# Nanobody Mutations at the Surface of RsfS: Questions and Answers

The target is the bacterial ribosomal silencing factor RsfS, which represses translation by binding the large ribosomal subunit and hindering its joining with the small one. The chain studied here may be one domain of the protein.

Target sequence: MTDPSEELTPYLSVVFGRKPRSVTAIDVRSLTSYTDTLIIVEAGSHRQVTSLAENIVTGLKAKNILSLGTEGIKEGEWALLDYGSPIIHIFETKAKAFYDLEGLWSDAPRLDLSGFETALKSPKDPS

The binder is a nanobody, a single antibody domain that reaches its target mainly through three loops, CDR1, CDR2 and CDR3.

Starting binder sequence: QVQLQESGGGLVQAGGSLRLSCTYSGQTSRIVSMGWFRQAPGKERETVATIIIYSGRTQYADAVKGRFTISRDNAKDTVYLEMNSLKPEDTAVYYCASGTLDSRLRPRINWGQGTQVTVSS

Here is the predicted structure of the unmutated complex.
């Protein structure tokens, strides 16, 4: 595992701020010239896929980061947010299992997201 | 592009068995997964069973676990659905689908035209 580049910080911060079910970042430079990083996000429902996608786009836009294109947000089975690099895939759990991108590229380098995961685990449980 | 052809549907009595076949052709090197889906009249299409091509790992909808089996014959470029202990609620059009990645690593799904399965009581 390697640390994510500083350029990925706004993407990962916005993604983790929306409390996805899981997040994996894969360095795909050895596999394709199209992009450097895939961010794979899991959501628990079609509605959560849509909500995550919309909130990530809005959050990144607030940081002056605009997508090059989006796909699948309204349907909520799988959503793609194309930022050139990274490309963010948001899958509902069953769709994630169907494509199994993490398993397909099990040999590709993973980025160490523990810094962002730890921030999510901080007790911010207002009850 | 991936072309899919289903066959093996038909009318069967409750408790009976059928085997569906899906032959795939075209740009098959891009296939990462195959699956069977079904759609009953007035209902949304739902997952029945899936198989990951590189690992052979399978998954099943709860309603069919223990009764249906998905399998693959690589020599024949074919995926099967063995359906046993069929129930009237299994009546639907069954679709084969392939999950592929395009040249930009975007997931795509390709659908067959479907085959009717009717289970009479």
């Amino acid at each position: 595992m390697t640390d994510p580049s500083e350029e990925l910080t706004p993407y990962l911060s916005v993604v983790f701020g929306r409390k996805p079910r899981s997040v994996t970042a894969i360095d795909v430079r050895s596999l394709t010239s199209y992009t450097d990083t895939l961010i794979i996000v899991e959501a628990g429902s079609h509605r959560q896929v849509t909500s995550l996608a919309e909130n990530i786009v809005t959050g990144l836009k607030a940081k002056n980061i605009l997508s090059l294109g989006t796909e699948g947000i309204k349907e909520g089975e799988w959503a793609l947010l194309d930022y050139g690099s990274p490309i963010i895939h948001i899958f509902e759990t069953k769709a994630k299992a169907f494509y199994d991108l993490e398993g397909l590229w099990s040999d590709a380098p993973r980025l160490d997201l523990s810094g962002f995961e730890t921030a999510l685990k901080s007790p911010k449980d207002p009850s | 592009q991936v072309q899919l052809q289903e066959s093996g549907g038909g009318l069967v009595q409750a408790g009976g068995s059928l085997r569906l076949s899906c032959t795939y052709s075209g740009q098959t090197s891009r296939i990462v997964s195959m699956g069977w889906f079904r759609q009953a009249p007035g209902k949304e299409r739902e997952t029945v069973a899936t198989i990951i091509i590189y690992s052979g790992r399978t998954q099943y909808a709860d309603a069919v676990k223990g009764r249906f089996t998905i399998s693959r014959d690589n020599a024949k470029d074919t995926v099967y659905l063995e359906m046993n202990s069929l129930k009237p609620e299994d009546t639907a059009v069954y679709y084969c689908a392939s999950g592929t990645l395009d040249s930009r690593l975007r997931p795509r799904i390709n659908w067959g035209q479907g085959t009717q399965v009717t289970v009479s009581s």

Residues are numbered sequentially along each chain, not by an antibody scheme. No binding was measured for this document: structures and outcomes alike are computed.

The site on the target is largely greasy and aromatic. Helix residues F98, Y99, L101, L104 and W105 lie near strand residues L38, W78, L80 and F91, with Y34 in a loop. Acidic E71 and D100 add negative charge. In the starting model, the binder's S33, F37, T50, I52 and I109 all meet the target's F98. Its R57 pairs with D100 and its R108 with E71, while CDR3 supplies most of the remaining contacts.

Each round applies one or more mutations to the incumbent, the best design so far. A variant predicted to bind better becomes the new incumbent; otherwise the incumbent stands.

1. Consider G99Q, in the binder's CDR3. Does it raise, lower, or preserve binding to the target?

Prediction: Lowers it, by a large margin, so the incumbent stands. G99 only grazes the target's F98 and Y99, and the model finds no reliable placement for Q99. A likely reason is size: glycine has no side chain, and glutamine brings a long polar one to a close-fitting spot.

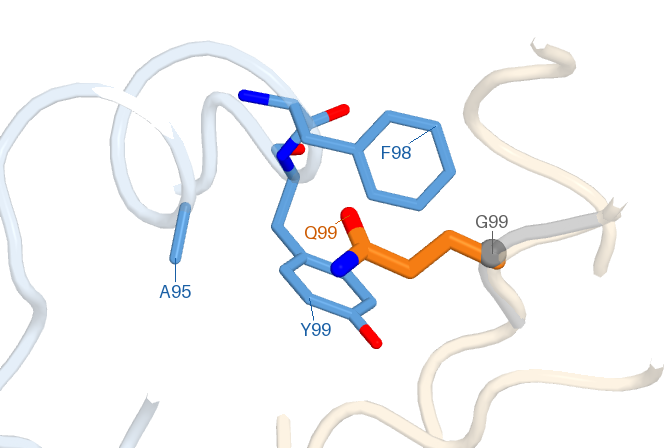
G99Q laid onto the earlier design's pose, with the old side chain gray, the new one orange, and the target's A95, F98 and Y99 blue. These views use one predicted model apiece and draw its polar contacts as dashes; the text counts only contacts that most of the models share.

2. What does Y54I/R104Y, one mutation in CDR2 and one in CDR3, do to binding?

Prediction: It weakens binding, and the incumbent is kept. Y54 hydrogen-bonds to the target's D100 and to the backbone of L104, and also lies against G103 and L104. R104 rests on the target's Y34. Neither new side chain is placed with confidence. Isoleucine cannot hydrogen-bond through its side chain, which may contribute, but the pair was tried together and the blame cannot be divided.

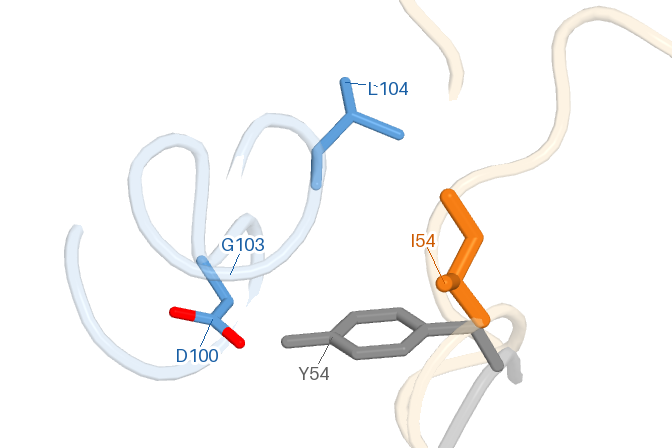
Y54I beside the target's D100, G103 and L104.

3. Say we engineered M34R into CDR1 of the binder. Gain, loss, or no real change in binding?

Prediction: Loss, so the incumbent is unchanged. M34 makes only slight contact with the target's F98, and R34 has no dependable modelled position. The probable problem is a positive charge introduced beside an aromatic, nonpolar residue.

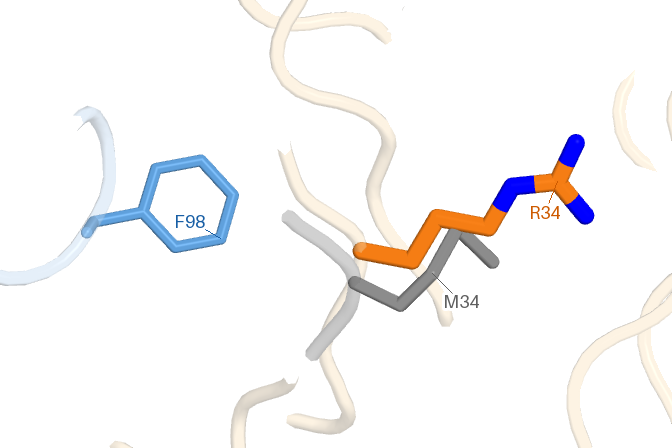
M34R beside the target's F98.

4. Is G99R/I109P, both in CDR3, expected to increase the affinity of the binder for the target?

Prediction: No; a decrease is expected, and the incumbent remains. G99 lightly touches the target's F98 and Y99, while I109 sits firmly against F98. The model settles on no clear pose for either replacement. Arginine is far bulkier than glycine, which may matter here, though I109P could be equally responsible.

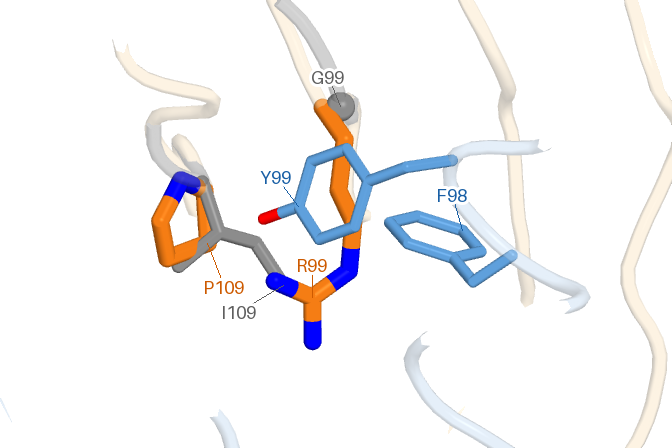
G99R/I109P laid onto the earlier design's pose, near the target's F98 and Y99.

5. Which better describes the G99P/L105I variant, with both mutations in CDR3: a stronger binder than the incumbent, or a weaker one?

Prediction: A much weaker one; the incumbent holds its place. L105 lies against the target's W105, and G99 has only its light contact with F98 and Y99. Neither P99 nor I105 is modelled with confidence. Leucine and isoleucine are equally greasy and equal in size, so the contacts alone do not explain the drop or show which mutation causes it.

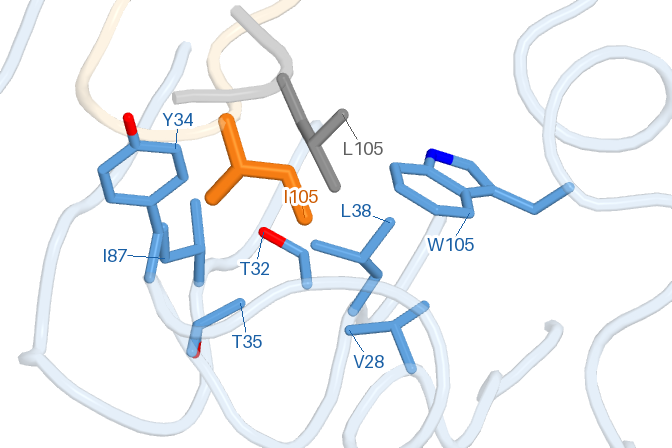
L105I among target residues that include Y34, L38 and W105.

6. Is the S33T/R57W/G99M variant, altered in all three CDRs, predicted to bind the target more strongly?

Prediction: No, it appears to bind far more weakly, and the incumbent stays. S33 hydrogen-bonds to the backbone of the target's F98 and touches its ring, R57 forms a salt bridge with D100, and G99 brushes F98 and Y99. None of the three replacements gets a trustworthy pose. Tryptophan has no charge with which to keep the salt bridge, a plausible part of the loss, but the three effects cannot be separated.

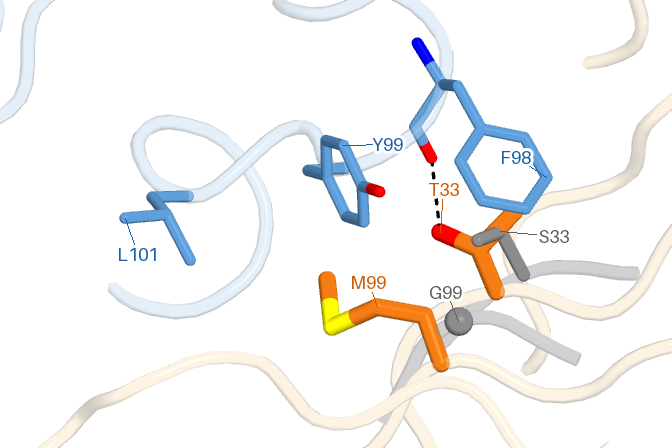
S33T and G99M near the target's F98, Y99 and L101.

7. Consider L101Y, in CDR3. Does it raise, lower, or preserve binding to the target?

Prediction: Raises it, by a large margin, and this variant becomes the incumbent. The binder's L101 touches only the target's L101. Y101 keeps that contact, adds Y99 and L104, and hydrogen-bonds to the backbone of Y99. Tyrosine probably suits this spot because it joins a broad aromatic ring to a polar hydroxyl.

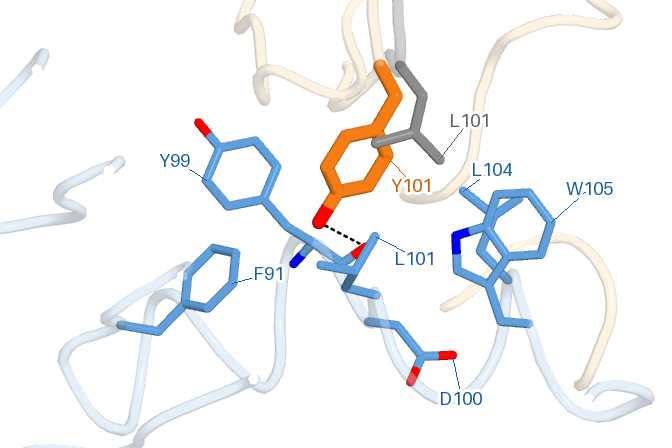
L101Y among the target's F91, Y99, D100, L101, L104 and W105.

8. What does R30G/Y101L, one mutation in CDR1 and one in CDR3, do to binding?

Prediction: It weakens binding greatly, so the incumbent with Y101 stands. R30 has no steady contact with the target, and neither does G30. L101 falls back to touching only the target's L101, without the hydrogen bond to Y99. Elsewhere, V32 gains Y99 and Y54 gains L104, but R104 and L105 both lose contacts with Y34. Since round 7 tested the same position alone, the lost tyrosine is the likelier cause.

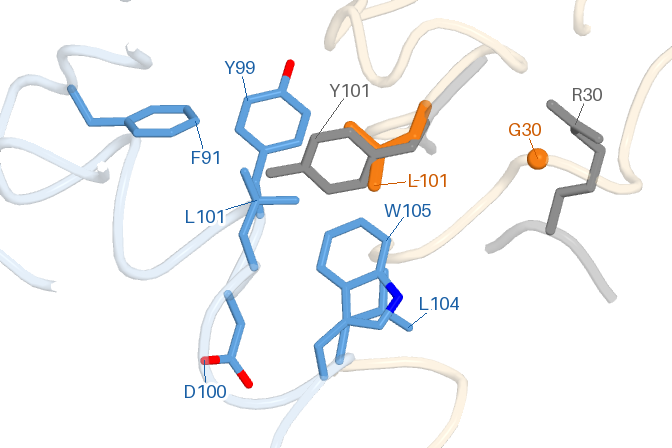
Y101L and R30G, with target residues including Y99, L101 and L104.

9. Say we engineered R30G/L105M/I109A into the binder. Gain, loss, or no real change in binding?

Prediction: Gain, and the triple variant is the new incumbent. M105 still lies against the target's Y34 and W105, though contacts with L38 and H89 drop out. A109 gives up the contact with F98 and only skims Y99. G30, like R30, has no steady contact. The listed contacts shrink rather than grow, so they do not explain the gain, and no single mutation can claim it.

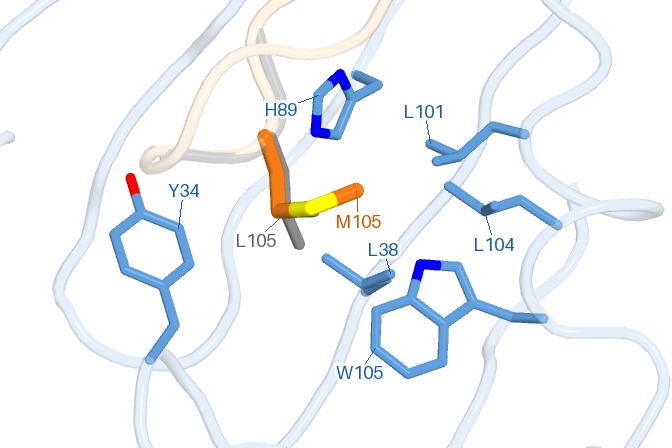
L105M among the target's Y34, L38, H89, L101, L104 and W105.

10. Is V32S/G35L, both in CDR1, expected to increase the affinity of the binder for the target?

Prediction: No; a large decrease is expected, and the incumbent is retained. V32 lightly touches the target's F98, Y99 and D100, and G35 lightly touches F98. Neither S32 nor L35 is confidently placed. Leucine adds bulk where glycine had none, a possible cause, but V32S may share the blame.

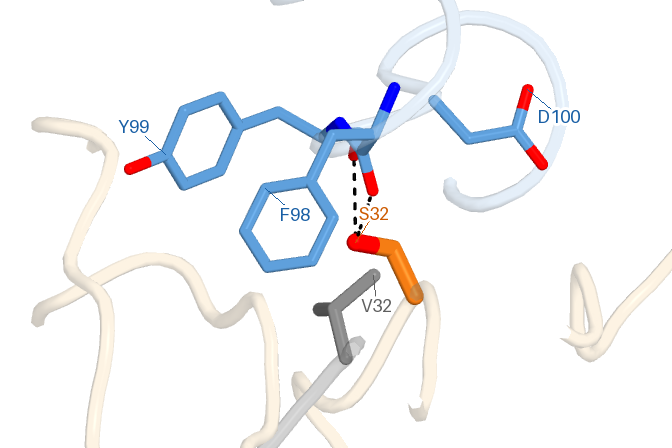
V32S beside the target's F98, Y99 and D100.

11. Which better describes the R104K/R106V variant, with both mutations in CDR3: a stronger binder than the incumbent, or a weaker one?

Prediction: A stronger one, which takes over as incumbent. R106 gives up its salt bridge with the target's E71, yet V106 still lies against W78 and L80. K104 has only light contact with Y34 and L80, where R104 had a backbone hydrogen bond to Y34. Around them, Y101 gains F91, M105 gains L38 and P107 gains H89. Valine, being nonpolar, plausibly suits W78 and L80, but the two mutations were not tested apart.

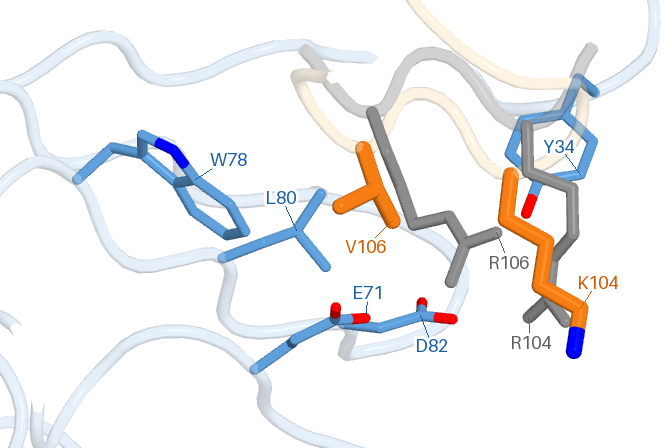
R106V and R104K near the target's Y34, E71, W78, L80 and D82.

12. Is the Y101D variant, changed in CDR3, predicted to bind the target more strongly?

Prediction: No, it appears to bind far more weakly, so the incumbent stands. Y101 touches the target's F91, Y99, L101 and L104 and hydrogen-bonds to the backbone of Y99. D101 has no dependable pose. The likely reason is that a small, charged side chain cannot replace an aromatic ring on this greasy surface.

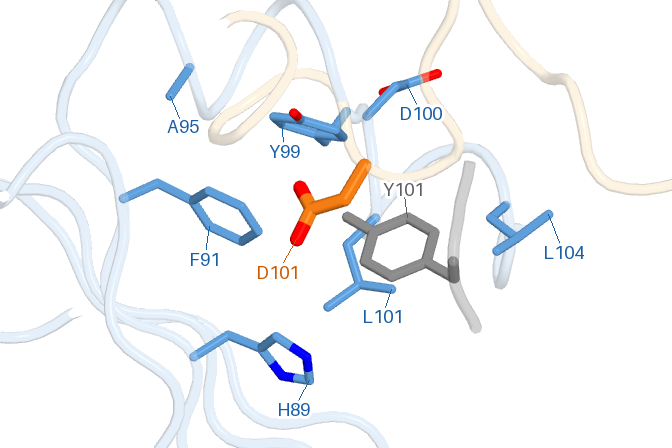
Y101D laid onto the earlier design's pose, near target residues including F91, Y99, L101 and L104.

13. Consider S33Q/R57H/S98G, spread over the three CDRs. Does it raise, lower, or preserve binding to the target?

Prediction: Lowers it substantially; the incumbent does not change. S33 hydrogen-bonds to the backbone of the target's F98, R57 forms a salt bridge with D100, and S98 lightly touches F98. All three replacements lack a confident placement. Glutamine is much larger than serine, which may disturb the contact with F98, but the shares of the loss are unknown.

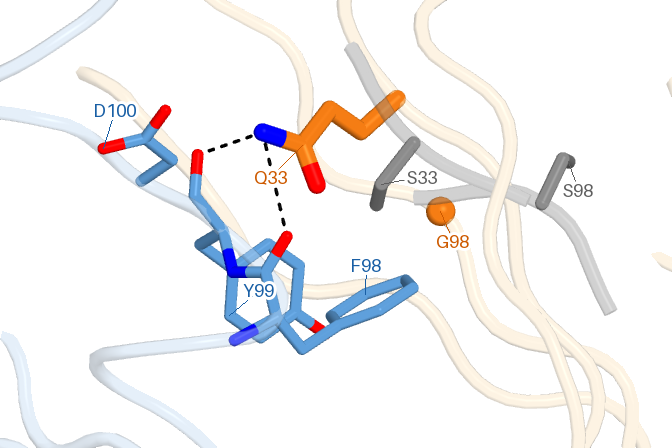
S33Q and S98G near the target's F98, Y99 and D100.

14. What does K104I, in CDR3, do to binding?

Prediction: It weakens binding severely, and the incumbent with K104 is kept. I104 actually makes firmer contact with the target's Y34 than K104 did. Meanwhile Y101 loses F91 and its hydrogen bond to the backbone of Y99, and M105 loses its backbone hydrogen bond to H89. The extra local contact apparently does not repay what its neighbors lose.

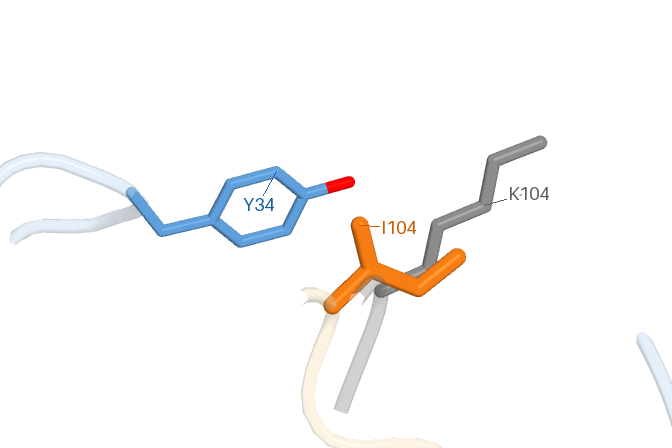
K104I beside the target's Y34.

15. Say we engineered T50F/K104F, in CDR2 and CDR3, into the binder. Gain, loss, or no real change in binding?

Prediction: Loss, and a large one; the incumbent remains. T50 rests on the target's F98, and K104 lightly touches Y34 and L80. The model commits to no pose for either phenylalanine. A ring is much bulkier than threonine's side chain and may not fit beside F98, though K104F could also be at fault.

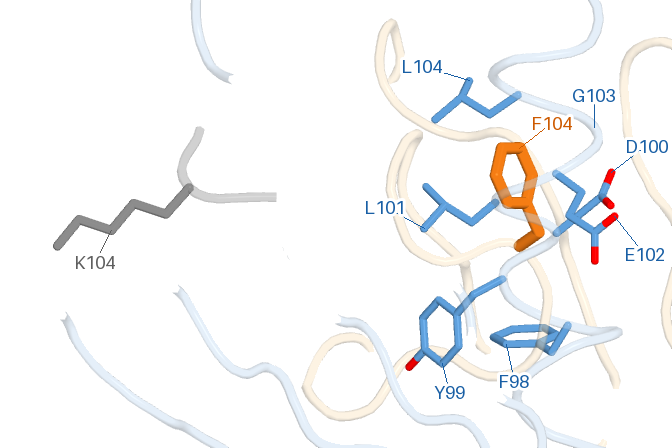
K104F laid onto the earlier design's pose, with target residues including F98, Y99, L101 and L104.

16. Is S33W/I52K/K104L, with one mutation in each CDR, expected to increase the affinity of the binder for the target?

Prediction: No; a sharp decrease is expected, and the incumbent stays in place. S33 holds the target's F98 by a hydrogen bond to its backbone and by direct contact, I52 lies against D100, and K104 lightly touches Y34 and L80. None of the new side chains is reliably positioned. Tryptophan's bulk in place of small serine is one possible cause among three.

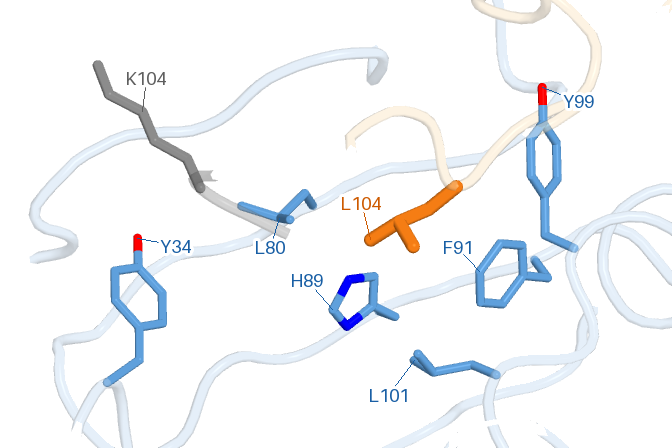
K104L laid onto the earlier design's pose, near target residues including Y34, L80 and F91.

17. Which better describes the S33A variant, changed in CDR1: a stronger binder than the incumbent, or a weaker one?

Prediction: A much weaker one, so the incumbent stands. A33 still touches the target's F98 but loses the hydrogen bond to its backbone, because alanine has no polar side chain. That is the probable root of the loss. V32 gains Y99, while Y101 loses F91, M105 loses L38 and V106 loses L80.

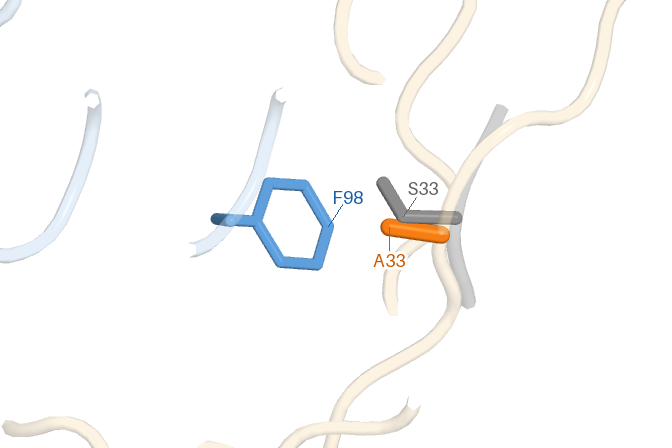
S33A beside the target's F98.

The overall best is therefore the variant from round 11. It carries R30G, L101Y, R104K, L105M, R106V and I109A, and is predicted to bind far better than the starting design.

Final binder sequence: QVQLQESGGGLVQAGGSLRLSCTYSGQTSGIVSMGWFRQAPGKERETVATIIIYSGRTQYADAVKGRFTISRDNAKDTVYLEMNSLKPEDTAVYYCASGTYDSKMVPRANWGQGTQVTVSS

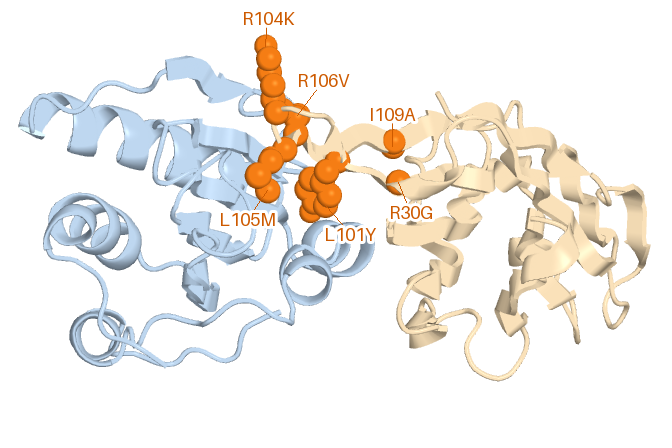
The whole final complex, with the target pale blue, the binder pale orange, and the side chains that differ from the start shown as orange spheres.

What does this target want from a binder? The predictions favor an aromatic residue with a hydroxyl at binder position 101, set among the target's F91, Y99, L101 and L104; leucine and aspartate both fare far worse there. They favor a small hydroxyl side chain at 33, where alanine alone is costly and threonine, glutamine and tryptophan appear only in losing combinations. Near the target's W78 and L80, nonpolar V106 and P107 fit the model, and M105 serves beside Y34, L38 and W105, although V106 and M105 arrived with other mutations. Positive charge belongs at the edges: R57 facing D100, and R108 facing E71. At 104, lysine is preferred to isoleucine, and phenylalanine and leucine also fail in company.

What should be avoided? Bulk at G99 is the clearest case: glutamine alone is damaging, and arginine, proline and methionine all occur in losing variants. Charge at M34 is also disfavored. Changes at V32, G35, T50, I52 and Y54 look risky, but each was tested only alongside others. More contact at one residue is no guarantee of a better design, as K104I shows.